User: The target is a peptidase S74 domain-containing protein from the Burkholderia cepacia complex, with this sequence: MNSDAAIKTQIQTIDCATEKIKRLRGVTYVMKADKQRLSQVGVIAQEVAEAFPEAVSETGMQIDETGASVERGGRPMLSVNYSALIGPLIQAFKELEARVSALEG

The starting design is a 90-residue minibinder: DELLETILRLIRIFEEIAENQDPSDGAEAAEEALDAIDDEDLREAGENFIESGERFEDEGEGEGDFYEYLVNFLANQLELLERALEELLS

Here is the predicted structure of the unmutated complex.
């Protein structure tokens, strides 16, 4: 993964990272198509997109309102890139560090 | 004051884990955080997290599993330390 500053532009430090991370809720769920009905843990891509749209991508599949695959007239199915949330988490800890450091004085 | 210093040190440890993407010392740091805060519900959650980390290491397959584990770990530790700070300041 390329991280060199020379290949990046419009670099901005994430603001209010702690508040944004707190808006991501962990959920349990069962995939509608899973015949084994396995309970899984994760987050909801649409909720992630409100705080960190950069961590959400389209999978190329179109789905209707029920989540069924369609050829047209649907919307893109979304997915979460968890590795993209590491930067926000780094900033959230830095924000908390600053709060605590200020209290020590 | 000792609790505040402990919280600050733990914040820095978890920040380093996130920056290095290397949770090798994560279980030890998480247990230390739980010991400092003395909260039974959070202790149980922290122990479950340690057990979950062992499963991700053993599976070694889906590339997304590691980052899902790391994100969940760090988010939980962030919440734990924020709650500890709120209790200290209340």
């Amino acid at each position: 993964m390329n991280s060199d500053a020379a290949i990046k532009t419009q670099i901005q430090t994430i603001d209010c990272a702690t508040e944004k991370i707190k808006r991501l809720r962990g959920v349990t769920y069962v995939m509608k198509a899973d015949k084994q009905r396995l309970s899984q843990v994760g987050v909801i891509a649409q909720e992630v997109a409100e705080a960190f749209p950069e961590a959400v991508s389209e999978t190329g599949m179109q789905i209707d309102e029920t989540g069924a695959s369609v050829e047209r007239g649907g919307r893109p199915m979304l997915s979460v890139n968890y590795s993209a949330l590491i930067g926000p988490l780094i900033q959230a800890f830095k924000e908390l560090e600053a709060r605590v450091s200020a209290l020590e004085g | 004051d000792e609790l505040l210093e402990t919280i600050l040190r733990l914040i820095r440890i978890f920040e380093e884990i996130a920056e290095n993407q290397d949770p090798s010392d994560g279980a030890e740091a998480a247990e230390e955080a739980l010991d400092a805060i003395d909260d039974e519900d959070l202790r149980e959650a922290g122990e479950n997290f340690i057990e979950s980390g062992e499963r991700f290491e053993d599976e070694g397959e889906g590339e997304g599993d590691f980052y899902e584990y790391l994100v969940n770990f760090l988010a939980n530790q962030l919440e734990l330390l924020e709650r500890a700070l709120e209790e200290l300041l209340s």

Where do they meet?

Reply: All structures and binding outcomes here are computed predictions, and none comes from an experiment. The site is mostly helical, with a hydrophobic stripe of target residues Tyr82, Ile86, Leu89, Phe93, Leu96, Val100 and Leu103, bordered by the charged Lys22, Lys94, Glu97 and Glu104. The binder lays helices 1 and 4 along it.

User: What do the binder mutations E5L in helix 1 and L78F in helix 4 do?

Reply: Predicted binding is about the same, so neither is kept. Leu5 touches the target's Glu104 without the charge repulsion of Glu5. Phe78 retains leucine's contacts with target Ala92, Phe93 and Leu96 and trades Ile21 for Thr18, suggesting room for a larger hydrophobic group.

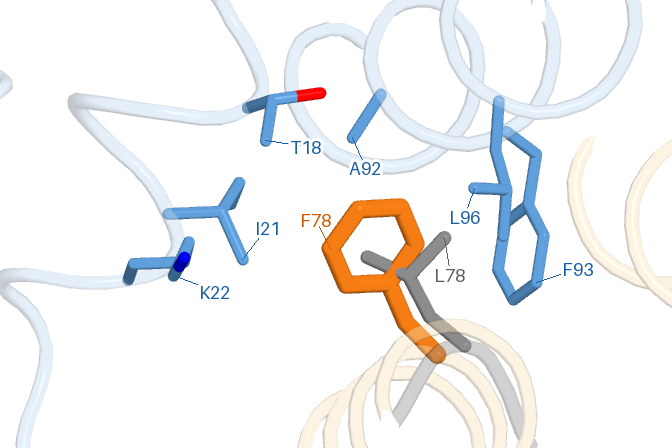
L78F, with the old side chain gray, the new one orange, and target residues including Thr18, Ile21 and Phe93 blue. The close-ups each come from a single predicted structure, whose polar contacts are dashed; the description keeps to bonds found in a majority of the models.

User: What about I11K with L78N?

Reply: This variant is a far poorer predicted binder, with no reliable placement on the target. The binder's Ile11 and Leu78 both lie against target Phe93 and Leu96, and burying charged or polar groups there is probably costly.

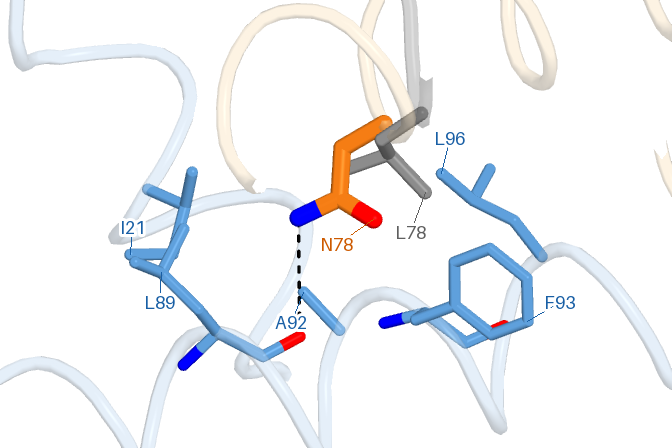
L78N among target Ile21, Ala92, Phe93 and Leu96.

User: And E15D in helix 1 with E68L in helix 4?

Reply: The pair is predicted to destabilize the complex greatly. Originally, binder Glu15 forms a salt bridge with target Lys94, and binder Glu68 rests on target Tyr82. Aspartate has less reach and leucine removes a charge, but the variant's position is too uncertain to blame either.

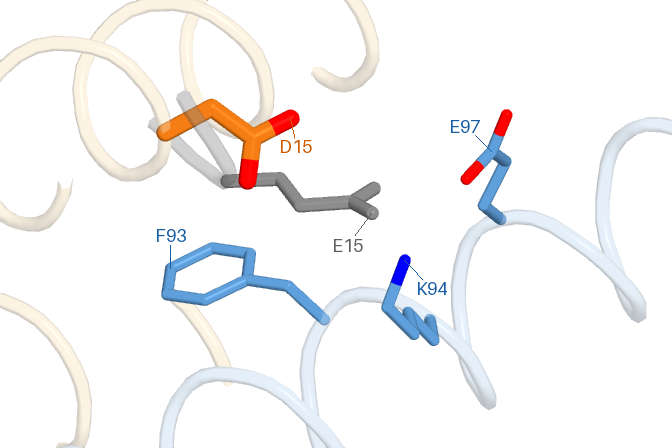
E15D, overlaid on the earlier design's pose, near target Phe93, Lys94 and Glu97.

User: How does R12Y with E68M fare?

Reply: It is a much poorer predicted binder and finds no dependable fit. Tyrosine cannot reproduce the salt bridge from Arg12, in helix 1, to target Glu97, although methionine beside target Tyr82 could also contribute.

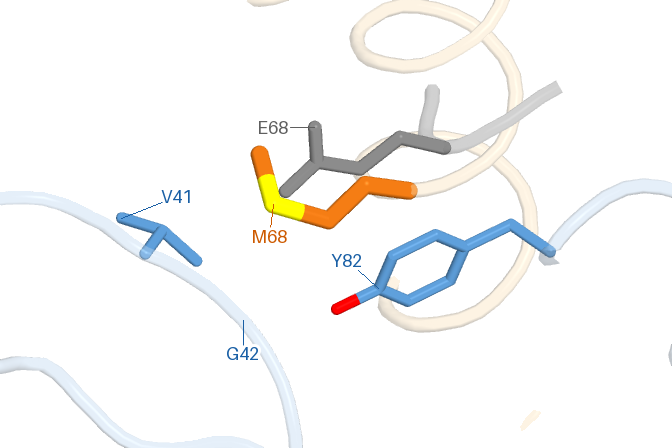
E68M beside target Val41, Gly42 and Tyr82.

User: What happens with E15S and L81F?

Reply: Strong destabilization is predicted, leaving the binding geometry unclear. Serine gives up the salt bridge to target Lys94. Leu81, in binder helix 4, only grazes target Phe93 and Leu96, and a rigid ring might crowd that space.

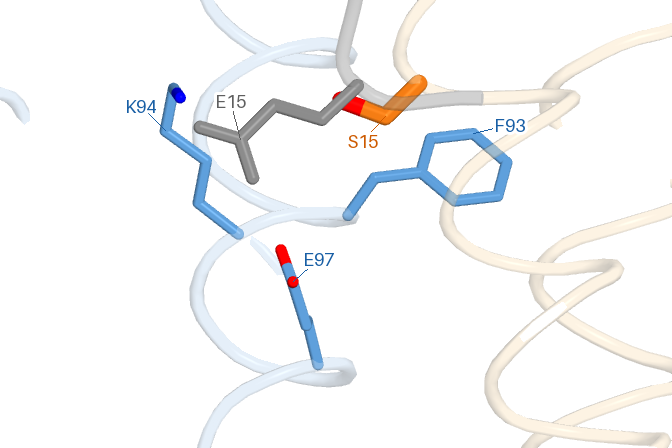
E15S near target Phe93, Lys94 and Glu97.

User: And L8E with E15T, both in helix 1?

Reply: The complex's predicted stability hardly changes, and the starting design stays. Leu8 touches target Glu97 and Val100, whereas Glu8 keeps only Val100 and sits near the like-charged Glu104. Thr15 loses the bridge to target Lys94 and just brushes Phe93, so that bridge appears dispensable, at least here. New contacts from helix 4 to target Thr18 and Arg99 may compensate.

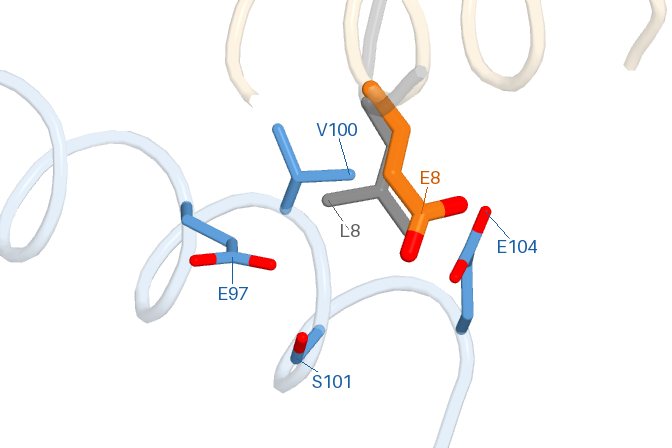
L8E with target Glu97, Val100 and Glu104.

User: What about L4F with L70P?

Reply: They make a far poorer predicted binder, without a trustworthy docking position. Binder Leu4 meets target Val100, Leu103 and Glu104, while binder Leu70 covers target Ile86. Proline lacks the backbone hydrogen that helices use for bonding and may disrupt helix 4, though the bulkier Phe4 could also fit badly.

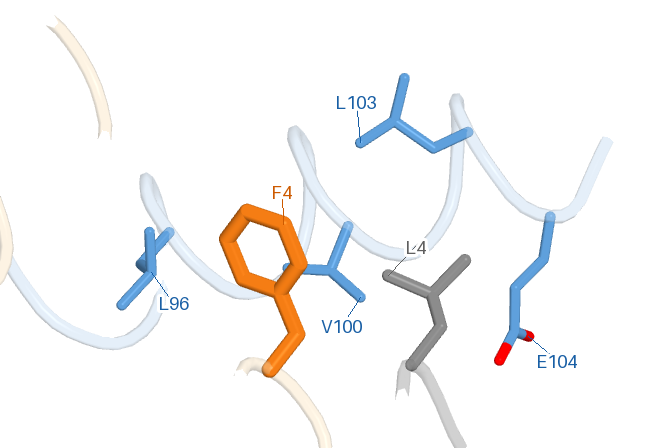
L4F, overlaid on the earlier design's pose, near target Val100, Leu103 and Glu104.

User: Suppose helix 4 takes Y67Q and E82F?

Reply: These mutations are predicted to destabilize the complex severely. Binder Tyr67 spans target Tyr82, Ser83 and Ile86, but glutamine reaches only Ser83. Binder Phe82 touches target Lys22 and Arg99 yet loses glutamate's salt bridge to Lys22. Losing aromatic coverage and a charge pair plausibly outweighs the contacts gained elsewhere.

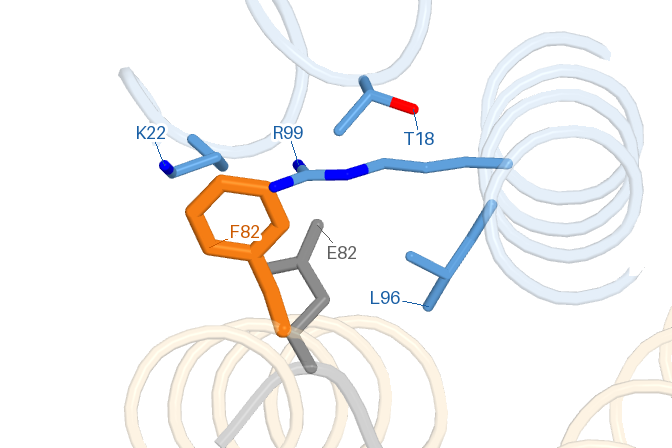
E82F near target Lys22, Leu96 and Arg99.

User: What do I11G and E15L do?

Reply: The result is a much poorer predicted binder whose placement is unresolved. Glycine removes the side chain lying against target Phe93, Leu96, Glu97 and Val100, and may loosen helix 1. Leu15 also cannot pair with the charge of target Lys94.

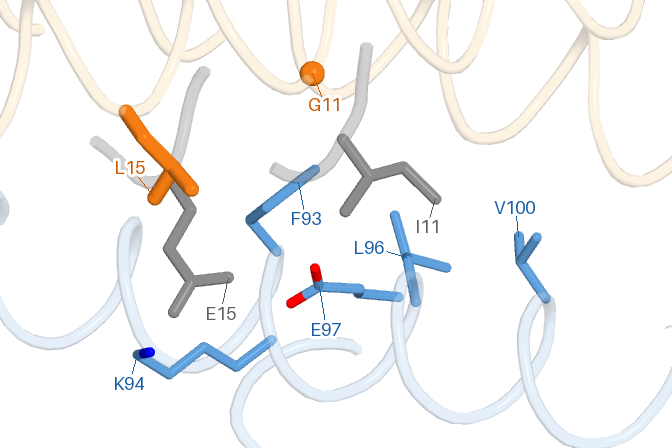
E15L and I11G facing target Phe93, Lys94, Leu96, Glu97 and Val100.

User: And A18I in helix 1 with L78A?

Reply: The predicted complex is greatly destabilized, with no clear arrangement. Alanine is probably too small to cover target Ile21, Ala92, Phe93 and Leu96 as Leu78 does. Binder Ala18 only skims target Ile86 and Ile90, but isoleucine need not fit there.

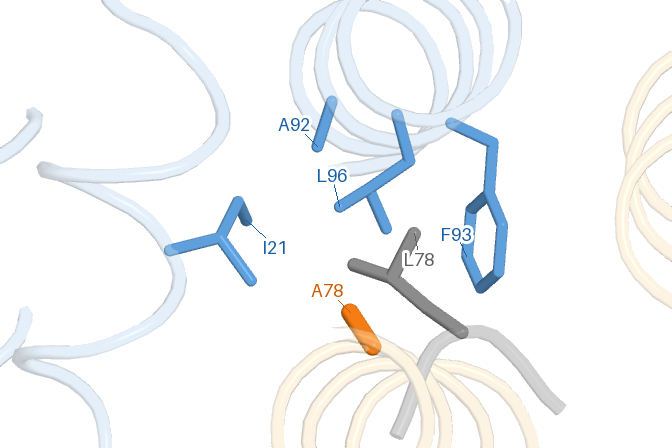
L78A among target Ile21, Ala92, Phe93 and Leu96.

User: What if E82F comes with L89Y?

Reply: This is a far poorer predicted binder, and its contacts cannot be read reliably. The bridge to target Lys22 is again forfeited, while a larger, more polar ring replaces the binder leucine touching target Leu103. Both variants containing E82F fare badly, but neither isolates it.

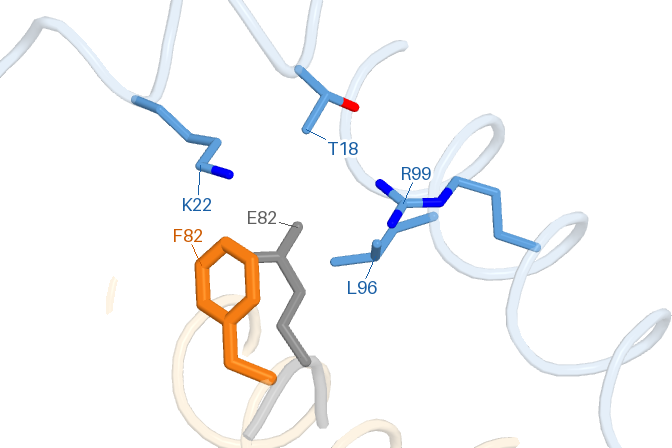
E82F with target Thr18, Lys22, Leu96 and Arg99.

User: How about E68P with L78V?

Reply: This variant is a better predicted binder and becomes the best design so far. Pro68 keeps glutamate's contact with target Tyr82, and Val78 holds target Ile21, Ala92 and Phe93 while releasing Leu96. Binder Asn72 now touches target Val41 and hydrogen bonds to the Gly42 backbone, and binder Gln77 meets target Phe93. Proline often suits the beginning of a helix, so it may steady helix 4 at position 68 while being disruptive further in, at 70.

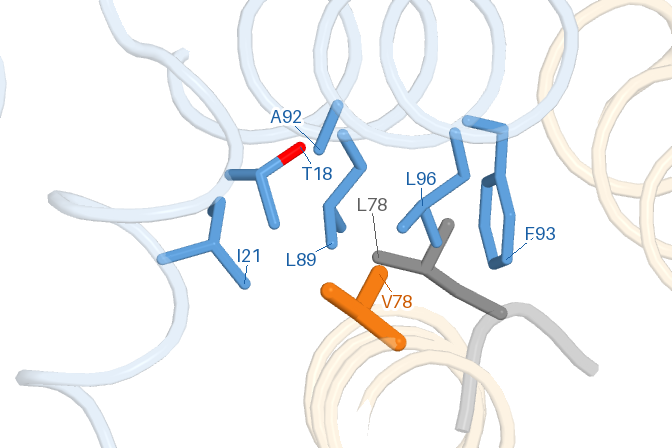
L78V among target Ile21, Ala92, Phe93 and Leu96.

User: On that design, what do L4F and V71I do?

Reply: They are predicted to destabilize the complex sharply, and no convincing fit emerges. Binder Val71 nestles among target Tyr82, Leu85 and Leu89, where even an extra carbon might crowd. However, Phe4 again replaces the leucine against target Val100 and Leu103, and could be responsible instead.

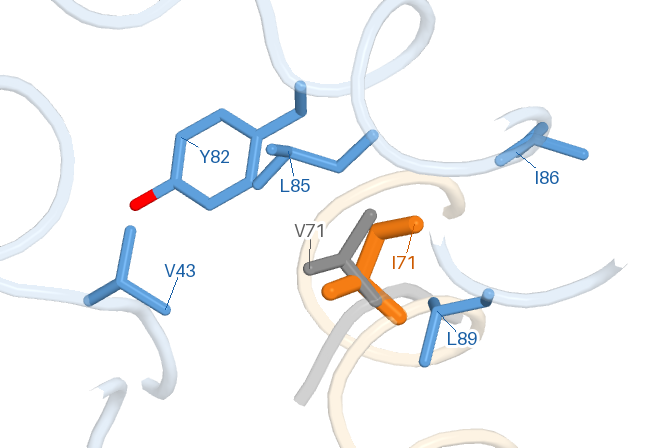
V71I near target Tyr82, Leu85, Ile86 and Leu89.

User: And the loop mutation E61V with V78L?

Reply: Predicted binding is essentially unchanged, so the best design so far keeps Glu61 and Val78. Neither residue at 61 contacts the target steadily. Leu78 adds target Thr18 and Leu96 to valine's contacts without evident benefit, which suggests that the earlier gain owes more to Pro68.

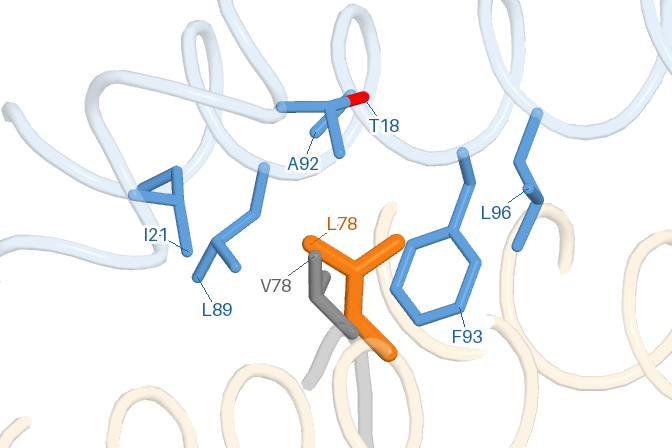
V78L with target Thr18, Ile21, Phe93 and Leu96.

User: What about F56V in helix 3 with L81K?

Reply: A much poorer predicted binder results, with no settled orientation. Binder Phe56 has no consistent target contact, so shrinking it may weaken the binder's own core. Lys81 would also bring a charge near the hydrophobic target residues Phe93 and Leu96.

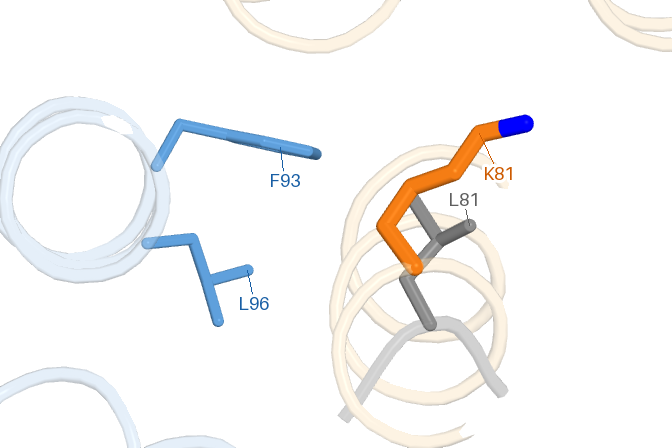
L81K beside target Phe93 and Leu96.

User: And A75I with Q77G, both in helix 4?

Reply: Together they are predicted to stabilize the complex, and both are kept. Ala75 scarcely reaches target Ile21 and Leu89, whereas Ile75 rests against Leu24 in a target loop. Gly77 largely gives up glutamine's contact with target Phe93. Binder Glu86 gains a salt bridge to target Arg99, although some contacts disappear, including binder Asn72's hydrogen bond. Wider hydrophobic coverage may explain the gain, but neither mutation is tested alone.

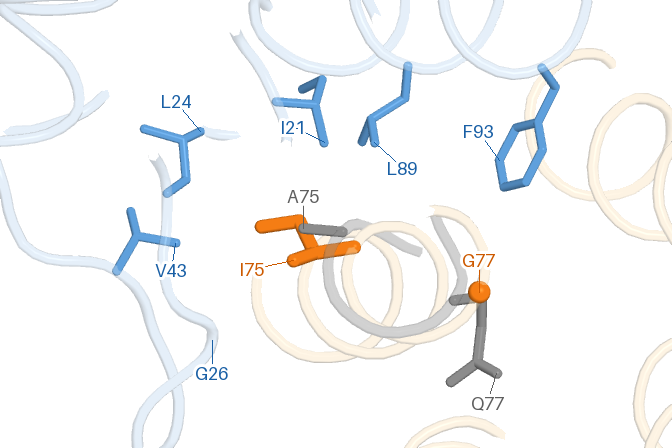
A75I and Q77G near target Ile21, Leu24, Leu89 and Phe93.

User: Which design is best overall?

Reply: The one carrying E68P, A75I, Q77G and L78V is a far better predicted binder than the start, and its interface is modelled with confidence.

Its sequence is: DELLETILRLIRIFEEIAENQDPSDGAEAAEEALDAIDDEDLREAGENFIESGERFEDEGEGEGDFYPYLVNFLINGVELLERALEELLS

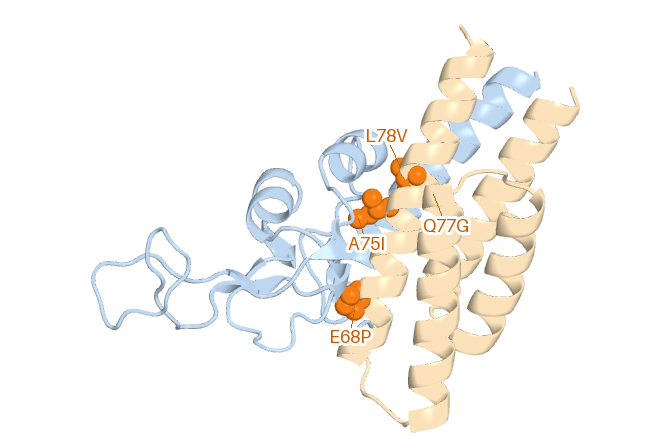
The final complex, with the target pale blue, the binder pale orange, and side chains that differ from the start as orange spheres.

User: What does this target want from a binder?

Reply: The predictions favor continuous hydrophobic coverage from two helices. Binder Ile11, Phe14, Leu74 and Val78 surround target Phe93, with valine, leucine or phenylalanine tolerated at 78. At one end, binder Leu4, Leu8, Leu85 and Leu89 cover target Val100 and Leu103. At the other, binder Tyr67, Pro68, Leu70 and Val71 cover the region around target Tyr82 and Ile86, while binder Ile75 extends to target Leu24.

Along the edges, the favored design pairs opposite charges: binder Arg12 with target Glu97, binder Glu15 and Glu19 with target Lys94, binder Glu82 with target Lys22 and Arg99, and binder Glu86 with that same arginine.

The predictions argue against polar or tiny side chains at binder positions 11 and 78, phenylalanine at 4 or 82, proline at 70, and lysine or phenylalanine at 81. Each warning rests on paired mutations, so the share owed to any one of them remains uncertain.